Researcher: The starting design is an antibody Fv against a LytR C-terminal domain-containing protein from Pseudonocardiaceae.

Target: MPLRVYNNSTITGLAARGAADFEAAGWTVTDTGGYNGRIPVSTVYYREGTAEKDAADFLADAFGLRAQPRFDGIEDSSPGVIVILTKDYQGA

Starting design: VH: EVQLVESGGGLVQPGGSLRLSCAASGFTSSVGIIHWVRQAPGKGLEWVASILPIIDRTSYADSVKGRFTISADTSKNTAYLQMNSLRAEDTAVYYCARRRSSGSSSGQYTLFYWGQGTLVTVSS VL: DIQMTQSPSSLSASVGDRVTITCRASQSIDSFLAWYQQKPGKAPKLLIYSASTLQSGVPSRFSGSRSGTDFTLTISSLQPEDFATYYCQQTLILPITFGQGTKVEIK

Modelled complex:
Amino acid sequence: MPLRVYNNSTITGLAARGAADFEAAGWTVTDTGGYNGRIPVSTVYYREGTAEKDAADFLADAFGLRAQPRFDGIEDSSPGVIVILTKDYQGA
Amino acid sequence: EVQLVESGGGLVQPGGSLRLSCAASGFTSSVGIIHWVRQAPGKGLEWVASILPIIDRTSYADSVKGRFTISADTSKNTAYLQMNSLRAEDTAVYYCARRRSSGSSSGQYTLFYWGQGTLVTVSS
Amino acid sequence: DIQMTQSPSSLSASVGDRVTITCRASQSIDSFLAWYQQKPGKAPKLLIYSASTLQSGVPSRFSGSRSGTDFTLTISSLQPEDFATYYCQQTLILPITFGQGTKVEIK
């Protein structure tokens, strides 16, 4: 299950740090970058009705994140779990 | 049924050491974040330490850094708190606590589950 | 670090009273605040999370609200079992921080 990891904070390198953490746990991260929206807490997004939900739920539980279905502001239809990190991730 | 059980509390002299355990059962994952929170007699709640077991990432309150070490054994679904160089101000009931499983919008650090606590008394 | 300032430190009330307890965060925490009840000799019990969401099994007389960085726990009609100490907690970031607690006592 590929992950794409994005930074919704002013913390330099947060997406890269998250990607390294997820890769250390055995996940494959295929993209990192910034995110310009407003996500209140670090969230793992999945496509409803797909195998992404089970992967998202496990990742969220293991790393103390929120898991939710993708919302309309995520316009990327490509398969894979999308992780958007904010400042709450730093303290795990 | 979700359950957290602390053990290992007792009476210890200043400068001494003690190891607490937090055994978890009924959780769907053995790799979720685990917290230790303490409460001195007649006082409020104070966060002590947290561990993210899947990558062994730890965090500590300033009051315990360098003296306490949190660890986890995911194969036993158990977390530990090694307490060294104990002081009188470390006297407290020590709780372990966890959030509930994923899908919650409650924030990462909401403490849904608490053990009943184990008493540590540091006294000459 | 986010400081949580809780007031009052104690209050006396009668069964049937409306009780309010306030908690202020030193900076924005959005709605990431929890309220706990603790009875003597027992672990804390979660009452409310996300500022206003009632935990399963908690009576509807408990409610929470937010105005900016100010948060309120309300007990609409105090019952004998509600005499306890109450804590707020920000749930957004580490270090986890709690309010100092509010002891609710029988008048």
């Amino acid at each position: 299950m590929p992950l794409r990891v994005y930074n919704n904070s002013t913390i330099t390198g947060l997406a890269a740090r998250g990607a390294a953490d997820f890769e250390a746990a055995g996940w494959t991260v295929t993209d990192t970058g910034g995110y310009n929206g407003r996500i209140p807490v670090s969230t793992v997004y999945y496509r409803e009705g797909t195998a992404e939900k089970d992967a998202a739920d496990f990742l969220a539980d293991a790393f103390g994140l929120r898991a939710q279905p993708r919302f309309d502001g995520i316009e990327d239809s490509s398969p894979g779990v999308i992780v958007i990190l904010t400042k709450d991730y730093q303290g795990a | 049924e979700v359950q957290l059980v602390e053990s290992g509390g007792g009476l210890v002299q200043p400068g001494g050491s003690l190891r607490l355990s937090c055994a978890a059962s009924g959780f769907t994952s053995s790799v979720g974040i685990i917290h230790w929170v303490r409460q001195a007699p007649g006082k409020g709640l104070e966060w002590v330490a947290s561990i993210l077991p899947i990558i062994d990432r730890t965090s500590y309150a300033d009051s315990v850094k360098g003296r306490f070490t949190i660890s986890a054994d995911t194969s036993k679904n158990t977390a530990y708190l090694q307490m060294n160089s104990l002081r009188a101000e470390d006297t407290a009931v020590y709780y372990c606590a966890r959030r509930r499983s994923s899908g919650s919008s409650s924030g990462q650090y909401t403490l849904f589950y608490w053990g009943q606590g184990t008493l540590v008394t540091v006294s000459s | 670090d986010i400081q949580m300032t809780q007031s009052p430190s104690s209050l006396s009330a009668s069964v049937g009273d409306r009780v309010t307890i306030t908690c202020r965060a030193s900076q924005s925490i959005d709605s990431f605040l929890a309220w706990y009840q603790q009875k003597p000799g027992k672990a804390p019990k979660l009452l409310i999370y996300s500022a206003s969401t009632l935990q399963s099994g908690v009576p509807s007389r408990f409610s929470g609200s937010r105005s900016g960085t100010d948060f309120t726990l309300t007990i609409s009609s105090l019952q004998p079992e509600d005499f306890a100490t109450y804590y707020c907690q920000q749930t957004l970031i580490l270090p986890i921080t709690f309010g100092q607690g509010t002891k609710v006592e029988i008048k």

How does it sit?

Modeller: All structures and outcomes here are computed, not measured. Numbering runs sequentially along each chain, and binder residues are marked heavy or light. In CDR-H2, heavy Leu52, Ile54 and Ile55 gather around target Phe63, while heavy Arg57 forms a salt bridge with target Asp21. CDR-H3 hydrogen-bonds to the target backbone at Gly64, Leu65 and Asp88. Light Phe32 rests on target Pro40 and Val41.

Researcher: What does heavy p.Leu52Ile/p.Ser106Asp do?

Modeller: Heavy Leu52 lies against target Phe63, and heavy Ser106 has no stable partner. The candidate ranks higher and becomes the current lead. Heavy Ile52 keeps the Phe63 contact, heavy Ile33 joins it, and heavy Asp106 grazes target Val41. Heavy Arg57 also loses its proximity to the like-charged target Arg17. Better packing or less repulsion may help, but neither mutation can be credited alone.

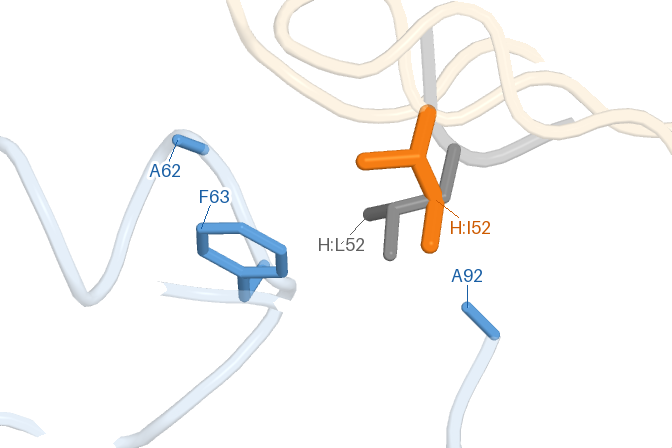
Heavy p.Leu52Ile near target Ala62, Phe63 and Ala92, with the old side chain gray, the new one orange and target residues blue. In every panel, a dashed line is a polar contact in that particular model; the text goes by what most predictions agree on, which may be fewer bonds.

Researcher: And heavy p.Arg57Tyr/light p.Asp30Leu?

Modeller: Both original residues form salt bridges, heavy Arg57 with target Asp21 and light Asp30 with target Lys87. Predicted binding is much weaker, and the model cannot place the binder reliably. Removing both charge pairs is a plausible cause.

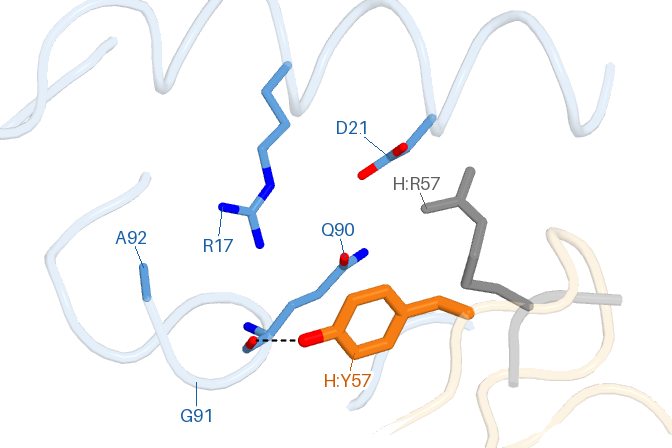
Heavy p.Arg57Tyr with target Arg17, Asp21 and Gln90.

Researcher: What about heavy p.Tyr109Phe?

Modeller: In the current lead, heavy Tyr109 leans on target Gln90. Predicted binding is essentially unchanged, so the tyrosine stays. Phenylalanine makes the same contact, suggesting that the hydroxyl adds little here.

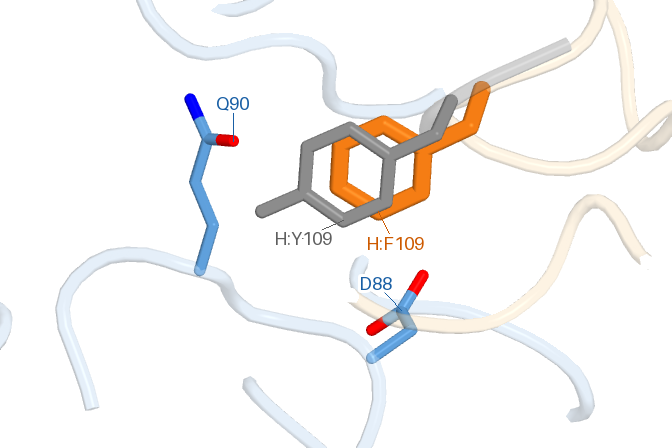
Heavy p.Tyr109Phe beside target Asp88 and Gln90.

Researcher: How does heavy p.Ser102Val/light p.Asp30Asn fare?

Modeller: Heavy Ser102 touches target Arg66 and Ala67 and hydrogen-bonds through its backbone to target Asp61. Light Asp30 pairs with target Lys87. The candidate ranks about level and is not kept. Heavy Val102 meets target Asp57, light Asn30 brushes target Pro40, and heavy Ser29 and Gln108 gain hydrogen bonds to the target, perhaps offsetting the losses.

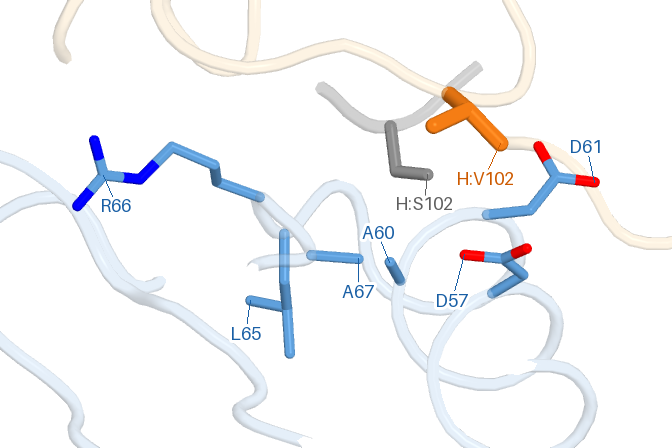
Heavy p.Ser102Val among target Asp57, Asp61, Arg66 and Ala67.

Researcher: Take heavy p.Ile52Leu/p.Ile55Phe.

Modeller: Both isoleucines contact target Phe63, and heavy Ile55 also covers target Asp21, Ala24 and Ala25. The ranking hardly moves, so the current lead stands. The pose shifts: both new residues still touch Phe63, but heavy Phe55 trades Ala24 and Ala25 for target Gly91 and Ala92. The heavy Arg57 salt bridge disappears, and new CDR-H3 hydrogen bonds to target Asp61 and Gly64 may compensate.

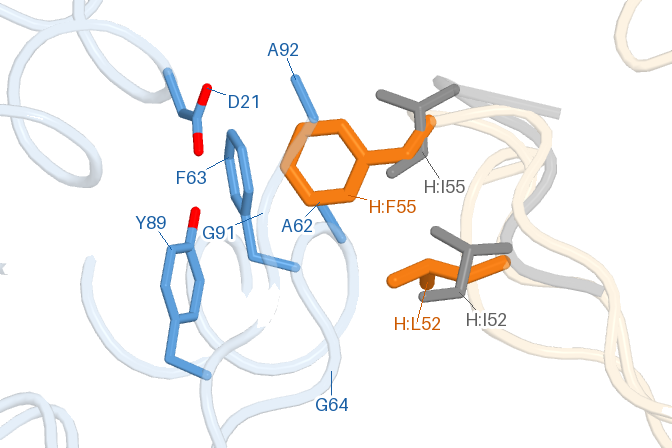
Heavy p.Ile52Leu/p.Ile55Phe near target Asp21, Phe63 and Ala92, with the old binder laid onto the new pose.

Researcher: What happens with heavy p.Ser102Ile/light p.Ile93Leu?

Modeller: Heavy Ser102 sits by target Asp61, Arg66 and Ala67, while light Ile93 has no consistent contact. Predicted binding stays much the same, and neither mutation is retained. Heavy Ile102 moves to target Asp57, as valine does, and light Leu93 meets target Gln90. These polar partners probably offer little to hydrophobic side chains.

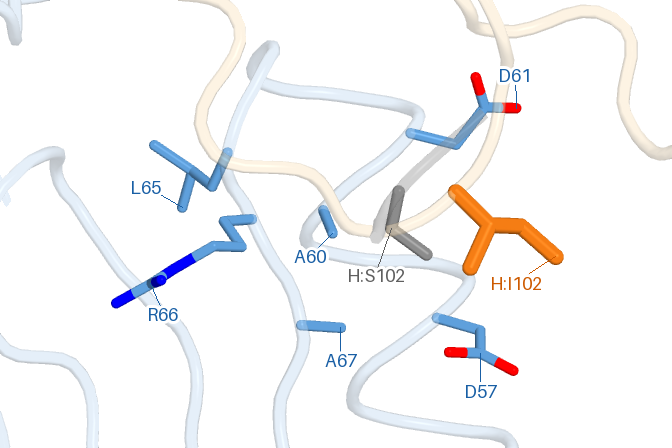
Heavy p.Ser102Ile with target Asp57, Asp61 and Arg66.

Researcher: And light p.Ile93Gly alone?

Modeller: That removes a side chain with no steady hold on the target. The candidate ranks alongside the current lead without replacing it. The glycine only skims target Gln90, so bulk appears unnecessary here.

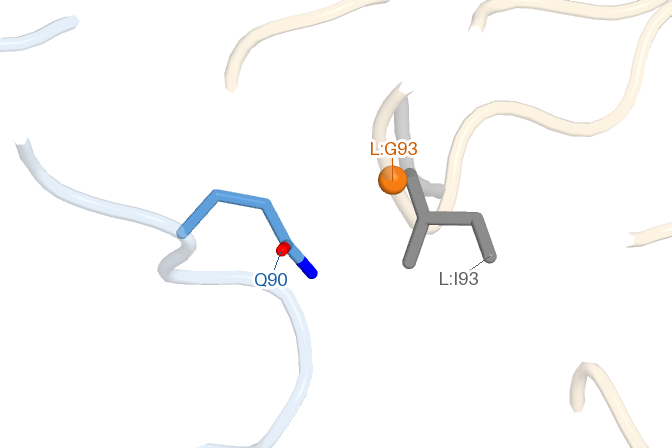
Light p.Ile93Gly beside target Gln90.

Researcher: What of heavy p.Ser105Leu/light p.Ile93Val?

Modeller: Heavy Ser105 hydrogen-bonds to target Arg66, and light Ile93 again lacks a regular partner. There is no real change in rank, so both stay. Heavy Leu105 lies against target Pro40 and Arg66, and light Val93 against target Gln90. Swapping a hydrogen bond for packing may be an even exchange.

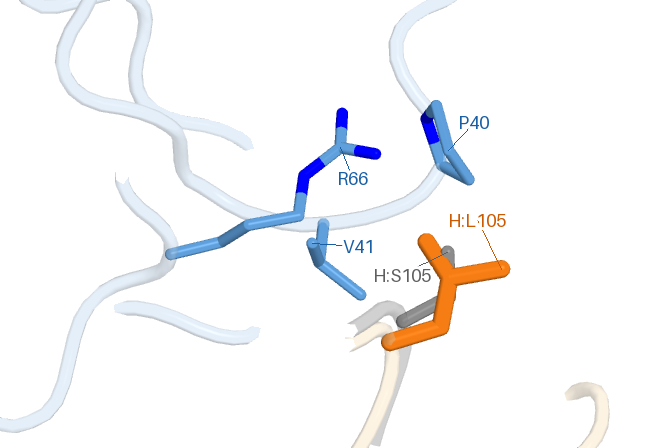
Heavy p.Ser105Leu near target Pro40, Val41 and Arg66.

Researcher: How about light p.Asp30Glu?

Modeller: Light Asp30 makes the salt bridge to target Lys87. Predicted binding is about the same, and aspartate remains. The longer glutamate keeps the charge but loses the bridge, just grazing target Pro40. Together with the asparagine result, this suggests the bridge is dispensable.

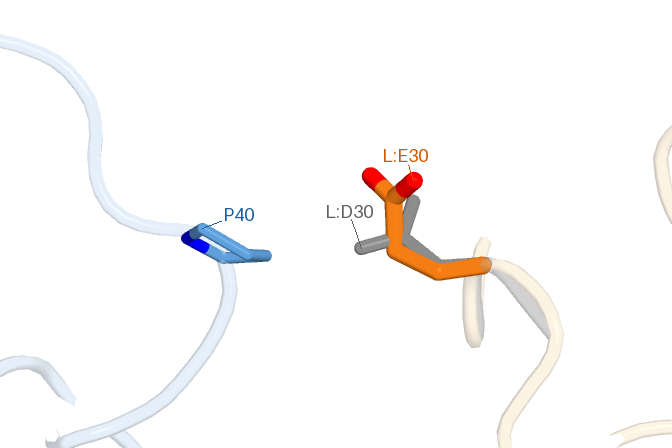
Light p.Asp30Glu by target Pro40, with the old binder laid onto the new pose.

Researcher: What does heavy p.Arg99Ile do?

Modeller: Heavy Arg99 rests on target Gly64 and hydrogen-bonds to the backbone there and at Leu65. The candidate ranks no higher or lower to speak of, and is set aside. Isoleucine cannot make those side-chain bonds and has only faint contact with target Asp61 and Gly64. However, heavy Gly103 gains backbone hydrogen bonds with target Asp61 and Ala67, so the loop seems to find another grip.

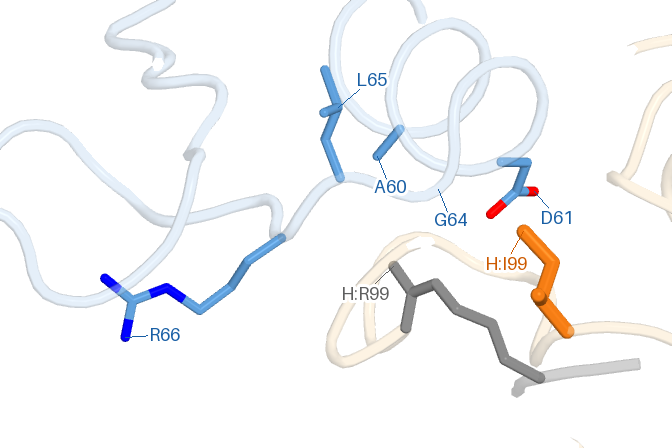
Heavy p.Arg99Ile near target Asp61, Gly64 and Leu65.

Researcher: And heavy p.Gly32Asp/p.Arg99Gly?

Modeller: Heavy Gly32 lightly touches target Asp61, and heavy Arg99 holds the target backbone at Gly64 and Leu65. This candidate ranks far lower, with no dependable pose. The new aspartate might repel Asp61, or the new glycine might loosen CDR-H3. Losing the arginine's bonds is unlikely to be the whole explanation, since isoleucine is tolerated.

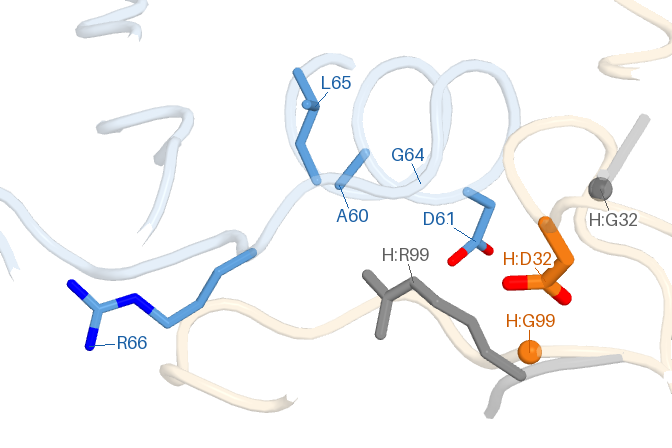
Heavy p.Gly32Asp/p.Arg99Gly near target Asp61, Gly64 and Leu65, with the variant laid onto the earlier pose.

Researcher: What about heavy p.Gln108Pro?

Modeller: Heavy Gln108 hydrogen-bonds to the backbone of target Phe63 and touches target Gly64. Predicted binding is improved, making this the current lead. Heavy Pro108 gives up the hydrogen bond and settles against target Asp88. Proline restricts its own backbone, so it may hold CDR-H3 in a suitable shape.

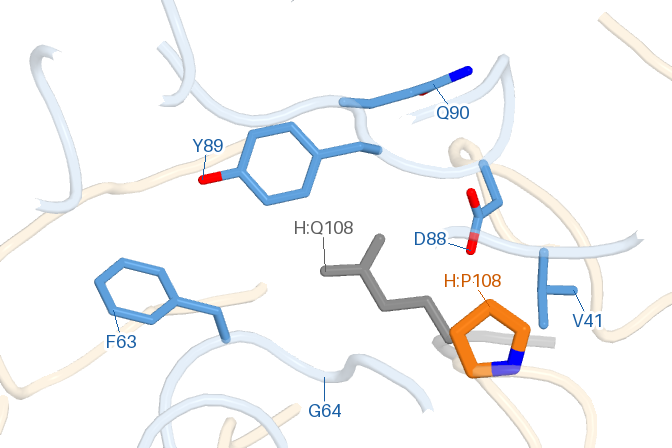
Heavy p.Gln108Pro among target Phe63, Gly64 and Asp88.

Researcher: Consider heavy p.Asp106Ser/p.Pro108Gln.

Modeller: Heavy Asp106 has no persistent contact, and heavy Pro108 sits on target Asp88. Restoring the starting residues underperforms in silico, so the current lead holds. Heavy Ser106 finds no steady partner either. Heavy Gln108 hydrogen-bonds to target Asp88, but light Ile93 loses the contact it has there in the current lead. This fits a benefit from proline, though the serine could also contribute.

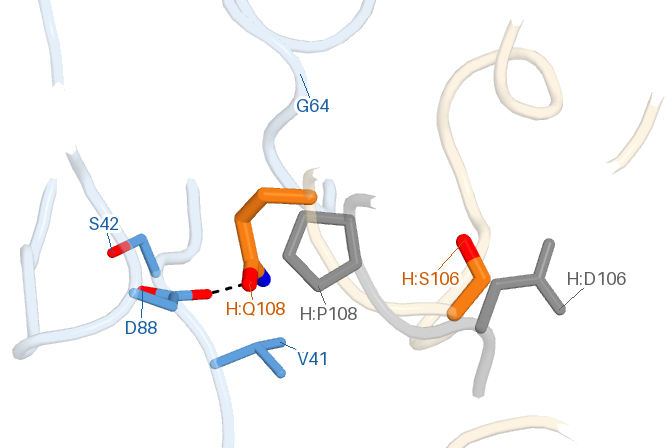
Heavy p.Asp106Ser/p.Pro108Gln near target Val41, Gly64 and Asp88.

Researcher: How does heavy p.Tyr109Phe/light p.Leu92Ser fare?

Modeller: Heavy Tyr109 now hydrogen-bonds to the backbone of target Asp88, and light Leu92 presses on the same residue. The pair outperforms the current lead in silico and replaces it. Heavy Phe109 lies on target Gly64, while light Ser92 only brushes target Val41 and Asp88. Target Asp61 gains a salt bridge from heavy Arg98 and a backbone hydrogen bond from heavy Ile33, although some packing on target Ala24, Ala62 and Phe63 is lost. Smaller side chains may let the binder settle toward Asp61. Phenylalanine alone makes no difference before heavy Pro108 is present, so the gain could depend on the serine, the proline or the combination.

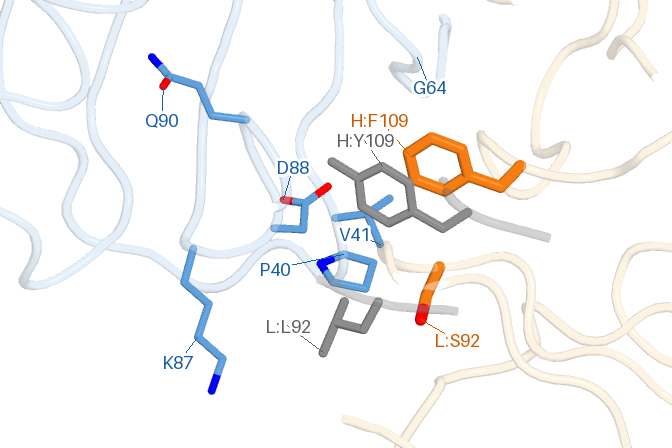
Heavy p.Tyr109Phe/light p.Leu92Ser near target Val41, Gly64 and Asp88.

Researcher: And heavy p.Arg57Tyr/light p.Phe32Leu?

Modeller: Heavy Arg57 pairs with target Asp21, and light Phe32 spans target Pro40, Val41 and Arg66. Predicted binding is sharply reduced. Heavy Tyr57 touches target Gln90 instead, light Leu32 keeps only Val41, and heavy Ile33 and Arg99 lose contacts with target Asp61. Both candidates carrying this tyrosine fall steeply, which casts suspicion on it. Yet each has another mutation, and the shifted heavy Phe55 pose loses the same salt bridge without penalty.

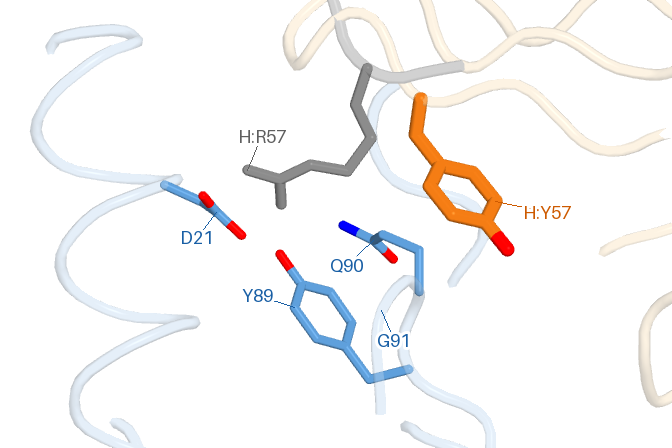
Heavy p.Arg57Tyr with target Asp21, Tyr89 and Gln90.

Researcher: Which design is best overall?

Modeller: The one carrying heavy p.Leu52Ile/p.Ser106Asp/p.Gln108Pro/p.Tyr109Phe and light p.Leu92Ser. It ranks far higher than the start, and its interface is predicted with confidence.

Final design: VH: EVQLVESGGGLVQPGGSLRLSCAASGFTSSVGIIHWVRQAPGKGLEWVASIIPIIDRTSYADSVKGRFTISADTSKNTAYLQMNSLRAEDTAVYYCARRRSSGSSDGPFTLFYWGQGTLVTVSS VL: DIQMTQSPSSLSASVGDRVTITCRASQSIDSFLAWYQQKPGKAPKLLIYSASTLQSGVPSRFSGSRSGTDFTLTISSLQPEDFATYYCQQTSILPITFGQGTKVEIK

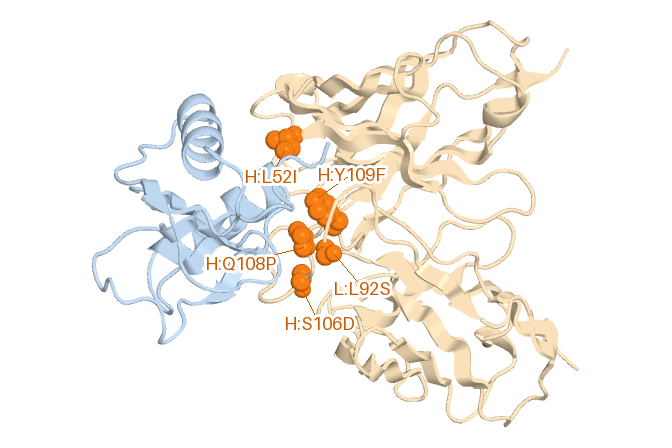
The final complex, with the target pale blue, the binder pale orange and side chains that differ from the start as orange spheres.

Researcher: What does this target want from a binder?

Modeller: The predictions favor aliphatic side chains at heavy 52, 54 and 55 around target Phe63, with heavy Arg57 opposite target Asp21. Target Asp61 is met by the positive charge of heavy Arg98 and the backbone of heavy Ile33. At target Gly64 and Leu65, the favored arrangement is a rigid proline at heavy 108, with phenylalanine at 109 and a small serine at light 92. The aromatic light Phe32 covers target Pro40, Val41 and Arg66.

Light 93 is permissive, and light 30 accepts the polar replacements tried. Hydrophobic residues at heavy 102 or 105 bring no evident gain. The changes to avoid, each seen only in paired mutations, are tyrosine at heavy 57, leucine at light 30 or 32, and aspartate at heavy 32 with glycine at heavy 99.